Nanobody mutations against a DUF4258 domain-containing protein

The target is a DUF4258 domain-containing protein, and the sequence here may be one domain of it.

Target sequence: MAAAYARGRKGILYATTLAKVTFTRVEIRASARKHGISDEAMLHAYRNALRYVELEYNGEVQLLVIGTDQTGRLIELVIPADQPPRIIHADELRQKFYSYLR

Starting nanobody: QVQLQESGGGLVQPGGSLTLSCAASGYGQRPLEMGWFRQAPGKENEGVAAIVMLTGYATYADSVKGRFTISRDNAKDTVYLRMNSLKPEDTAIYYCASLSYNRVTEEERIYWGQGTQVTVSS

This is the structural model for those sequences.
Amino acid sequence: MAAAYARGRKGILYATTLAKVTFTRVEIRASARKHGISDEAMLHAYRNALRYVELEYNGEVQLLVIGTDQTGRLIELVIPADQPPRIIHADELRQKFYSYLR
Amino acid sequence: QVQLQESGGGLVQPGGSLTLSCAASGYGQRPLEMGWFRQAPGKENEGVAAIVMLTGYATYADSVKGRFTISRDNAKDTVYLRMNSLKPEDTAIYYCASLSYNRVTEEERIYWGQGTQVTVSS
Repeated sequence: MAAAYARGRKGILYATTLAKVTFTRVEIRASARKHGISDEAMLHAYRNALRYVELEYNGEVQLLVIGTDQTGRLIELVIPADQPPRIIHADELRQKFYSYLR
Repeated sequence: QVQLQESGGGLVQPGGSLTLSCAASGYGQRPLEMGWFRQAPGKENEGVAAIVMLTGYATYADSVKGRFTISRDNAKDTVYLRMNSLKPEDTAIYYCASLSYNRVTEEERIYWGQGTQVTVSS
């Protein structure tokens, strides 16, 4: 637990510094891994987000987050705008979203 | 490297209000989550409120829910804590903290401010 920074690139957290720090680290859900984007690439895109857009899906607000992996490849993430932040989708940025980078 | 500049503390009567602010700065740094923690004399550090800078998702300690509101301004890398209905037990040094990503070193770290005193006197 104390070495959580060295393990932070695994996407799940420091579970348990419960008493002292209340930071809510982003979680990577299994669904986000479906398209072969590595956890490291997802976190890089999150940490270096270029744009985000609020989208509505089935009455719920989700964030489309656009960033890059470490090689500069454009990555899209979906993060629900509800409770704790979590990445539920990641893929190479679809062409239909390129206009958001303007 | 990362600097956190806190302001807004002071002396206030019970039932009063204060707003704390904390601005993060530093070349290449990106705050991912910022928050406020407090320590009263002889007590352990307690998380008060935190906010995810990208999404605005906020969390609060039970002891301050309904009285305190955290907010952020991403353009200024700044977080605010509006404290209403202050009580003597809110008296503490309030520390800003930032979970920040540094684009140059490619590391995440938690940085702390020097603290600002809030005193609720009666």

The target's site includes a loop from V21 to R25, helical residues Y46 to N48 with neighboring A49, strand residues Y52, L63, V65 and I79, and a loop from D82 to P85. Below, target residues are always marked as such; all others are the nanobody's. Numbering is sequential along each chain, without an antibody scheme. Every structure and binding effect here is predicted by computation, and none is measured.

1. Q: E33 in CDR1 lies against target F23 and T24 and hydrogen-bonds to the latter's backbone. What does E to L at position 33 do?
A: It brings a large predicted loss, so the starting nanobody remains the working design. The variant cannot be placed reliably on the target, possibly because leucine's side chain cannot hydrogen-bond.

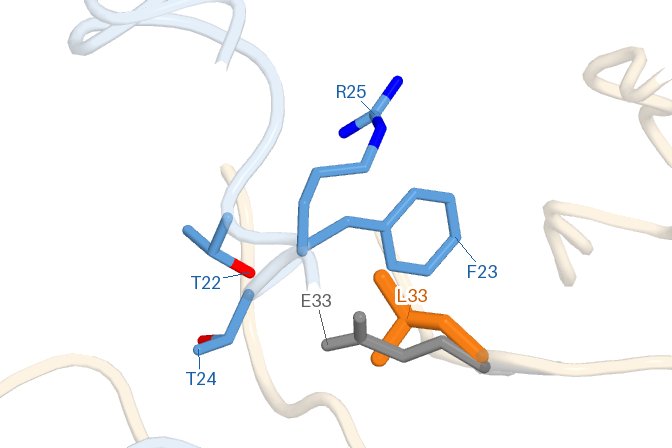
E to L at position 33 near target F23 and T24, with the old side chain gray, the new one orange and target residues blue. In every panel, a dashed line is a polar contact in that particular model; the description keeps to bonds found in a majority of the models.

2. Q: E108 in CDR3 rests on target R47 and forms a salt bridge with it. How does E to L at position 108 fare?
A: The predicted loss is large, and E108 stays. No dependable binding arrangement emerges. Leucine has no charge to pair with arginine, which is the likely cost.

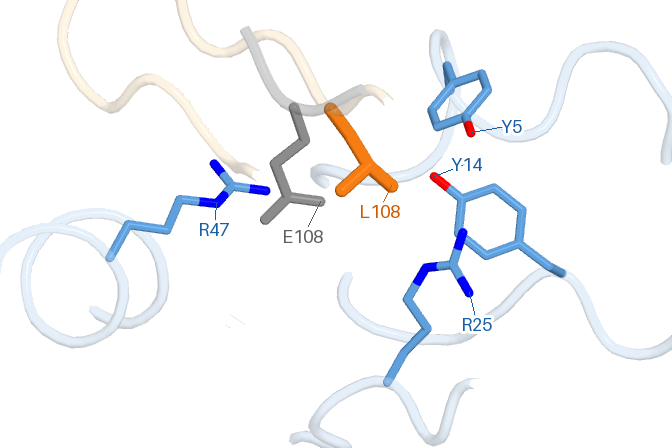
E to L at position 108, with target R25 and R47.

3. Q: E33 hydrogen-bonds to the backbone of target T24, while L54 in CDR2 nestles against target Y46, Y52 and V65. What follows from E to L at position 33 plus L to H at position 54?
A: The pair is dropped after a large predicted loss. Its placement is uncertain, and since L33 alone is already very costly, histidine's effect cannot be separated.

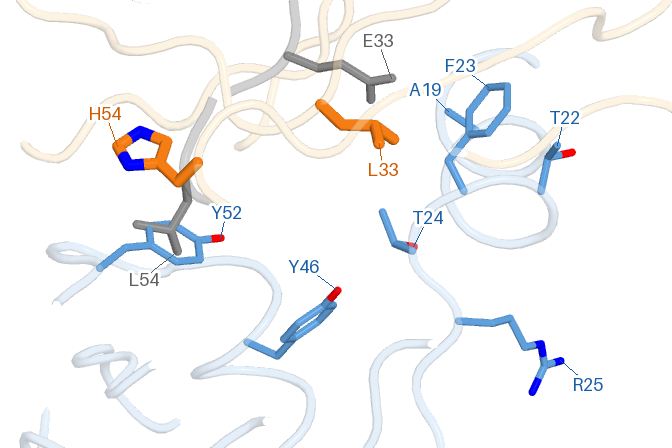
E to L at position 33 and L to H at position 54, with target F23, T24, Y46 and Y52.

4. Q: With E108 paired to target R47, what comes of E to I at position 108?
A: A large predicted loss leaves the working design unchanged. The complex cannot be modelled with confidence. Two differently shaped hydrocarbons fare alike here, pointing to the missing charge.

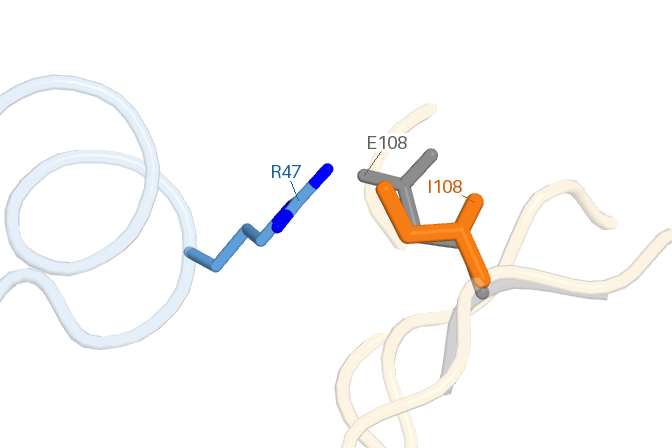
E to I at position 108 beside target R47.

5. Q: M34 in CDR1 grazes target F23, and T59 in CDR2 has no lasting target contact. What about M to P at position 34 with T to D at position 59?
A: This is a predicted loss, and neither is kept. The nanobody shifts, and N74 hydrogen-bonds to target Y52. E33 loses its backbone bond to target T24, while F37 and A97 leave target F23. Proline may distort the backbone beside E33, though neither mutation is isolated.

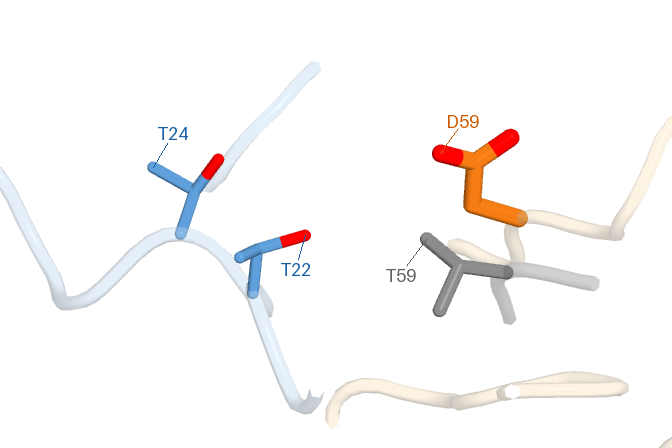
T to D at position 59, with target T22 and T24.

6. Q: I110 in CDR3 leans on target F23. What is the effect of I to E at position 110?
A: A predicted gain makes this the working design. E110 still meets target F23, and Y101 reaches target N48, although F37 leaves target F23 and Y57 leaves target D82. A negative charge may suit nearby target R25, but no new salt bridge appears, so the cause is unclear.

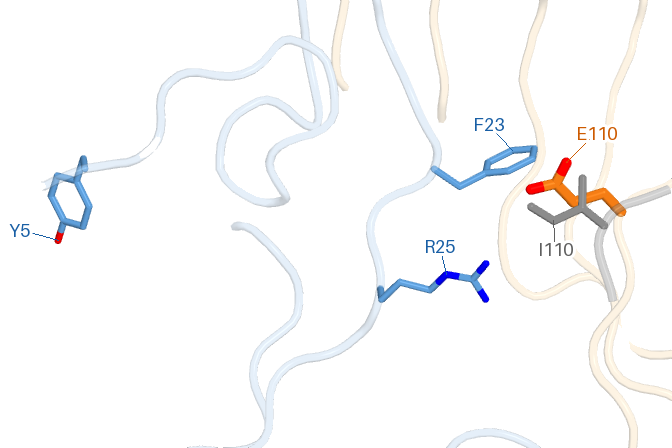
I to E at position 110, with target Y5, F23 and R25.

7. Q: E33 touches target F23 and T24, bonding to the latter's backbone, and E110 also touches target F23. How do E to N at position 33 and E to I at position 110 fare together?
A: They give a predicted gain, and both carry forward. N33 keeps the hydrogen bond, both positions still touch target F23, and F37 rejoins them. E108 no longer rests against target R47. This variant differs from the start only by N33, so asparagine is favored over glutamate there, perhaps because it makes the bond with a shorter, uncharged side chain.

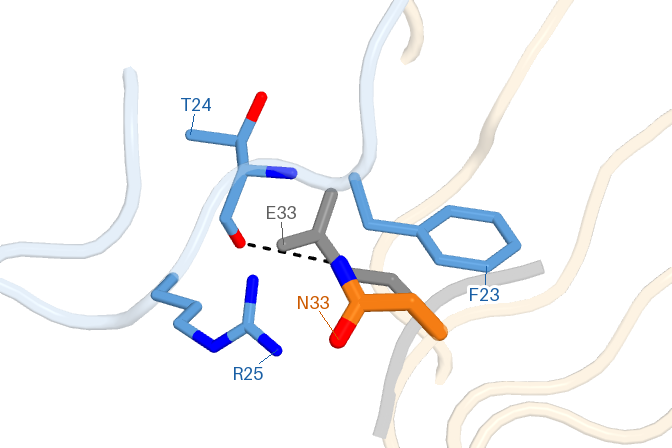
E to N at position 33, with target F23, T24 and R25.

8. Q: G35 in CDR1 only brushes target F23. What happens with G to F at position 35?
A: Glycine stays, as the predicted loss is large. F35 presses on target F23 and T59 hydrogen-bonds to the backbone of target T22, but F37, A50 and A97 all lose target F23. The added ring probably fills the space that the target's ring needs.

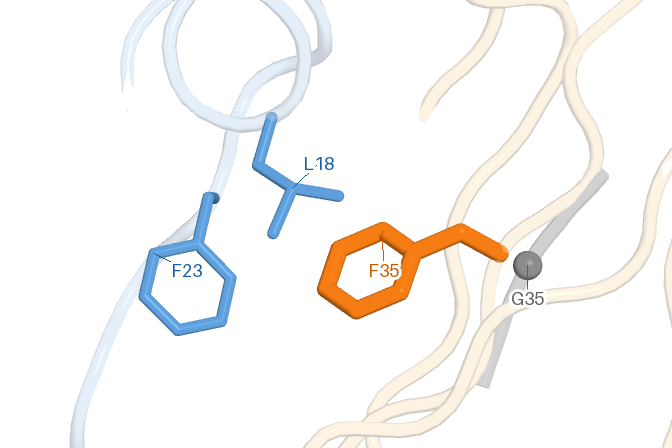
G to F at position 35, with target L18 and F23.

9. Q: In CDR2, T55 touches target L63, and Y57 lies along target Q83 and P84. What do T to N at position 55 and Y to R at position 57 produce?
A: They produce a large predicted loss and are discarded. No reliable arrangement is found. Losing threonine's methyl group or tyrosine's ring could spoil the fit, but the blame cannot be divided.

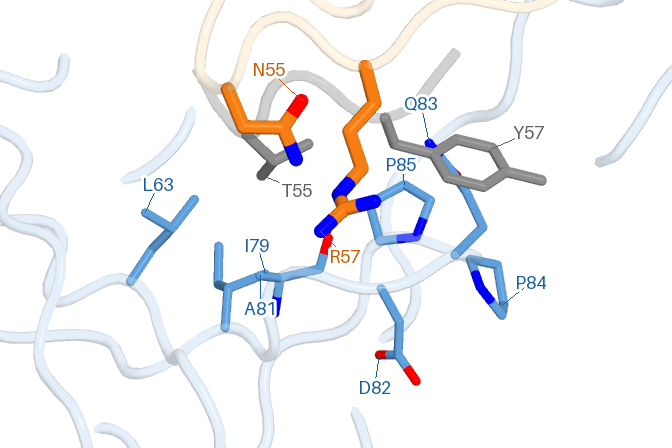
T to N at position 55 and Y to R at position 57, with target L63, Q83 and P84.

10. Q: N33 touches target F23 and bonds to the backbone of target T24, while Y101 in CDR3 rests on target R47. What results from N to H at position 33 with Y to D at position 101?
A: A large predicted loss rules out the pair. H33 keeps the bond, but D101 scarcely reaches target R47. The nanobody shifts, parting R30 from target A49, L99 from target R25 and I110 from target F23. Histidine's bulk or the missing tyrosine ring could be responsible.

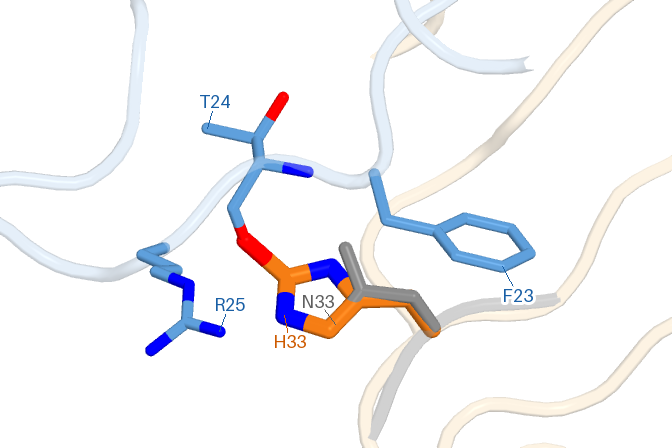
N to H at position 33, with target F23, T24 and R25.

11. Q: R103 in CDR3 makes only glancing contact with target N48. Does R to V at position 103 matter?
A: The prediction is essentially unchanged, and the working design keeps R103. Valine also just grazes target N48, suggesting that neither side chain contributes much.

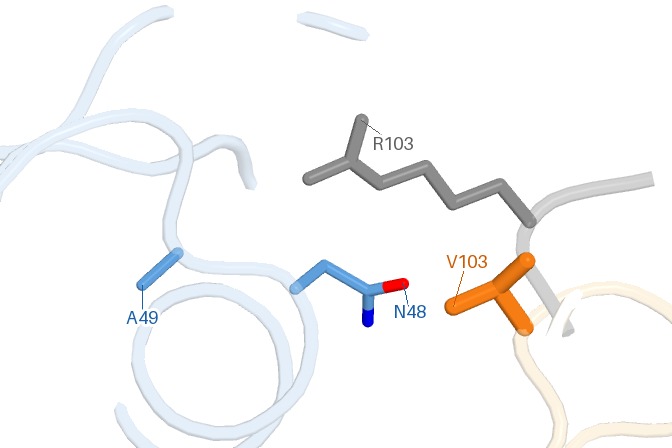
R to V at position 103, with target N48 and A49.

12. Q: R103 skims target N48, and I110 sits against target F23. What of R to Q at position 103 combined with I to E at position 110?
A: Both enter the working design with a predicted gain. Q103 hydrogen-bonds to target N48, a natural pairing of amides, and E110 stays on target F23. The new bond may help, but E110 is favorable by itself in variant 6, so glutamine's share is unknown.

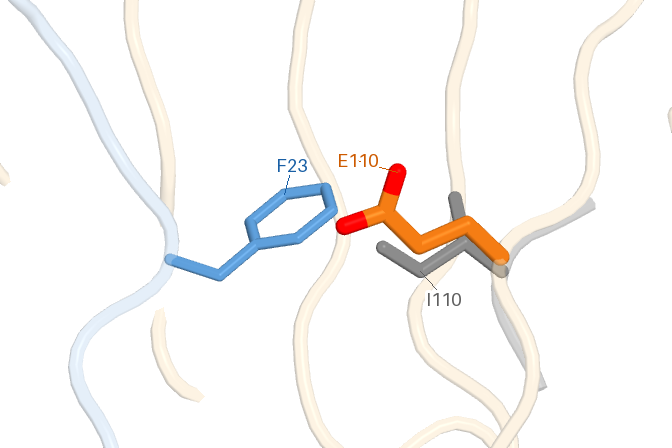
I to E at position 110 beside target F23.

13. Q: N33 contacts target F23 and hydrogen-bonds to the backbone of target T24. How does N to D at position 33 compare?
A: It shows a predicted loss, so N33 remains. D33 preserves both contacts, and Y57 adds one with target D82, so the contacts do not explain the result. Since asparagine also outperforms glutamate, a negative charge may be costly to shield from water here.

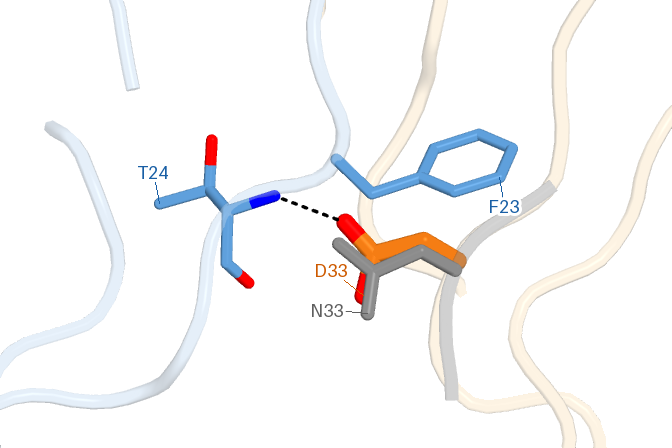
N to D at position 33, with target F23 and T24.

14. Q: In the working design, R30 in CDR1 hydrogen-bonds to the backbone of target A49. What does R to W at position 30 bring?
A: The outcome is a large predicted loss, and R30 is retained. Tryptophan settles against target R47 without the hydrogen bond. Its ring apparently cannot substitute for arginine's long, flexible reach to the backbone.

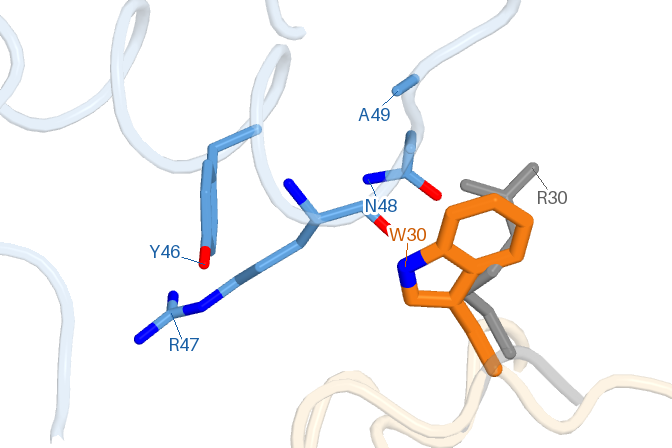
R to W at position 30, with target R47 and A49.

15. Q: G35 still lightly touches target F23. With Q103 and E110 present, how does G to F at position 35 fare?
A: It is again set aside with a large predicted loss. The nanobody moves, with F35 meeting target I12 and F23, and Y95 meeting target R9. F37 and A50 lose target F23, which again suggests crowding.

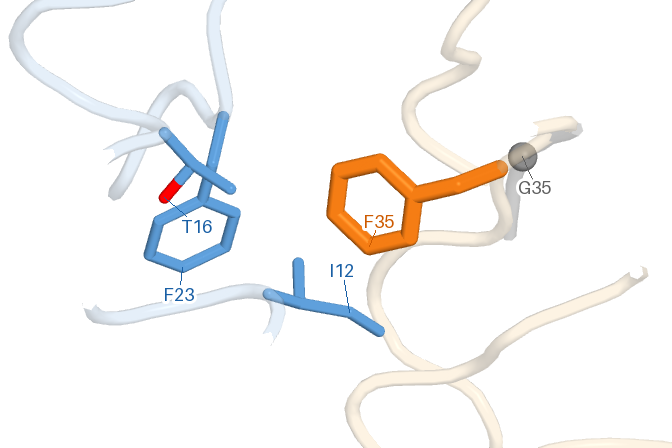
G to F at position 35, with target I12, T16 and F23.

16. Q: L99 in CDR3 fits against target F23 and R25. What follows from L to F at position 99?
A: A predicted loss follows, and leucine stays. F99 touches the same residues, so the contacts offer no explanation. The larger, flat ring may simply fit less comfortably.

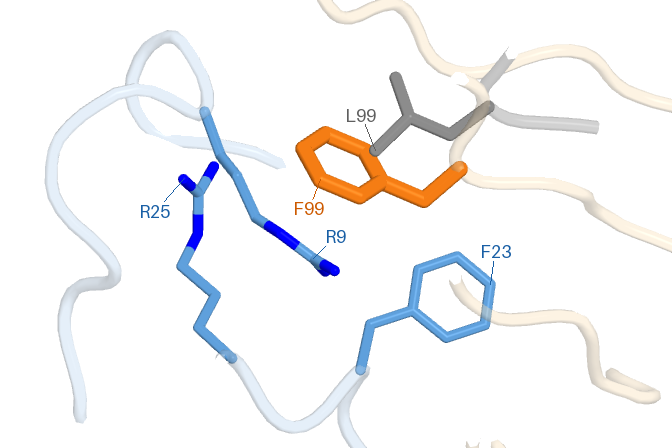
L to F at position 99, with target R9, F23 and R25.

17. Q: Given G35's marginal contact with target F23, what does G to I at position 35 do?
A: It gives a predicted loss, milder than phenylalanine's, and is not kept. I35 contacts target T22 and F23, Y57 reaches target D82, and E108 rests against target R47. Yet F37 and A50 again lose target F23, consistent with added bulk obstructing its pocket.

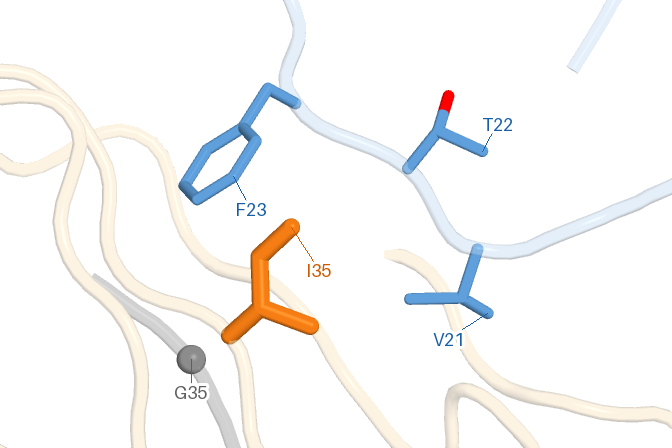
G to I at position 35, with target V21, T22 and F23.

18. Q: Y57 now spans target T24, Q83, P84 and P85, and E108 forms salt bridges with target R25 and R47. What comes of Y to Q at position 57 plus E to G at position 108?
A: The working design stands, as this variant suffers a large predicted loss. It has no trustworthy placement. Removing the charge is a plausible cause, given variants 2 and 4, but the lost ring may also matter.

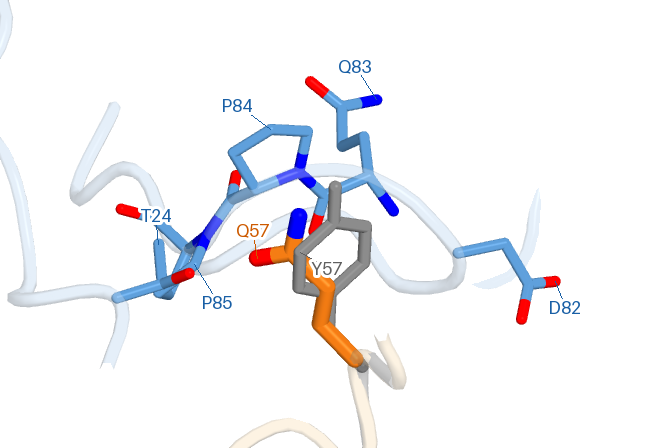
Y to Q at position 57, with target T24, Q83, P84 and P85.

19. Q: T55 sits against target L63. What is the effect of T to S at position 55?
A: The variant shows a predicted loss, so threonine remains. Serine contacts target A81 instead. It keeps the hydroxyl but lacks the methyl group, which probably supplies the nonpolar fit to target L63.

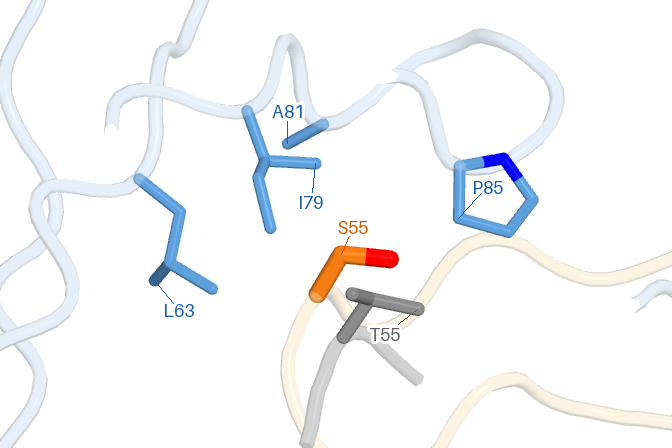
T to S at position 55, with target L63 and A81.

The best design overall is variant 12, a large predicted gain over the start, with a confidently modelled interface. It carries E to N at position 33, R to Q at position 103 and I to E at position 110.

Final sequence: QVQLQESGGGLVQPGGSLTLSCAASGYGQRPLNMGWFRQAPGKENEGVAAIVMLTGYATYADSVKGRFTISRDNAKDTVYLRMNSLKPEDTAIYYCASLSYNQVTEEEREYWGQGTQVTVSS

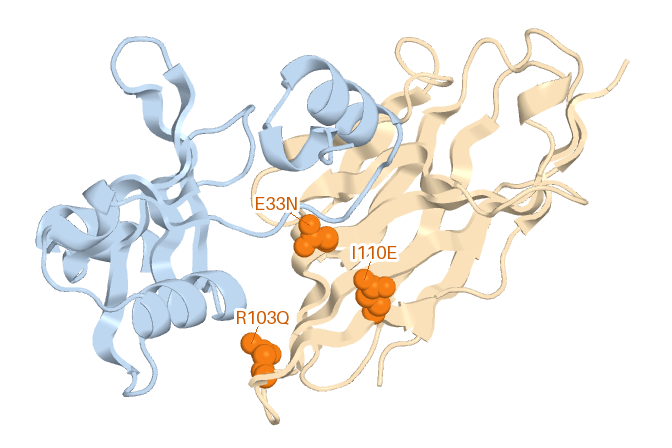
The final complex, with the target pale blue, the nanobody pale orange and side chains that differ from the start as orange spheres.

The predictions favor a binder that surrounds target F23 while leaving it room. N33, F37, A50, L99 and E110 supply the contacts, and glycine at position 35 appears to preserve the space. Position 33 does best with a compact, neutral side chain that can hydrogen-bond to the backbone of target T24. At position 110, glutamate is favored over isoleucine.

Around the target's helix, the predictions favor an acidic residue at position 108 for target R25 and R47, and arginine at position 30 for the backbone of target A49. L32 and Y101 rest on target R47, and an amide at position 103 may help by bonding to target N48. In CDR2, V52, L54, T55 and Y57 offer nonpolar surface to the target's strands and proline-containing loop, although only threonine's value is tested alone.

The changes to avoid, by these predictions, are added bulk at position 35, aromatic replacements at positions 30 and 99, a hydrocarbon or acid at position 33, loss of the charge at position 108, and loss of the methyl group at position 55.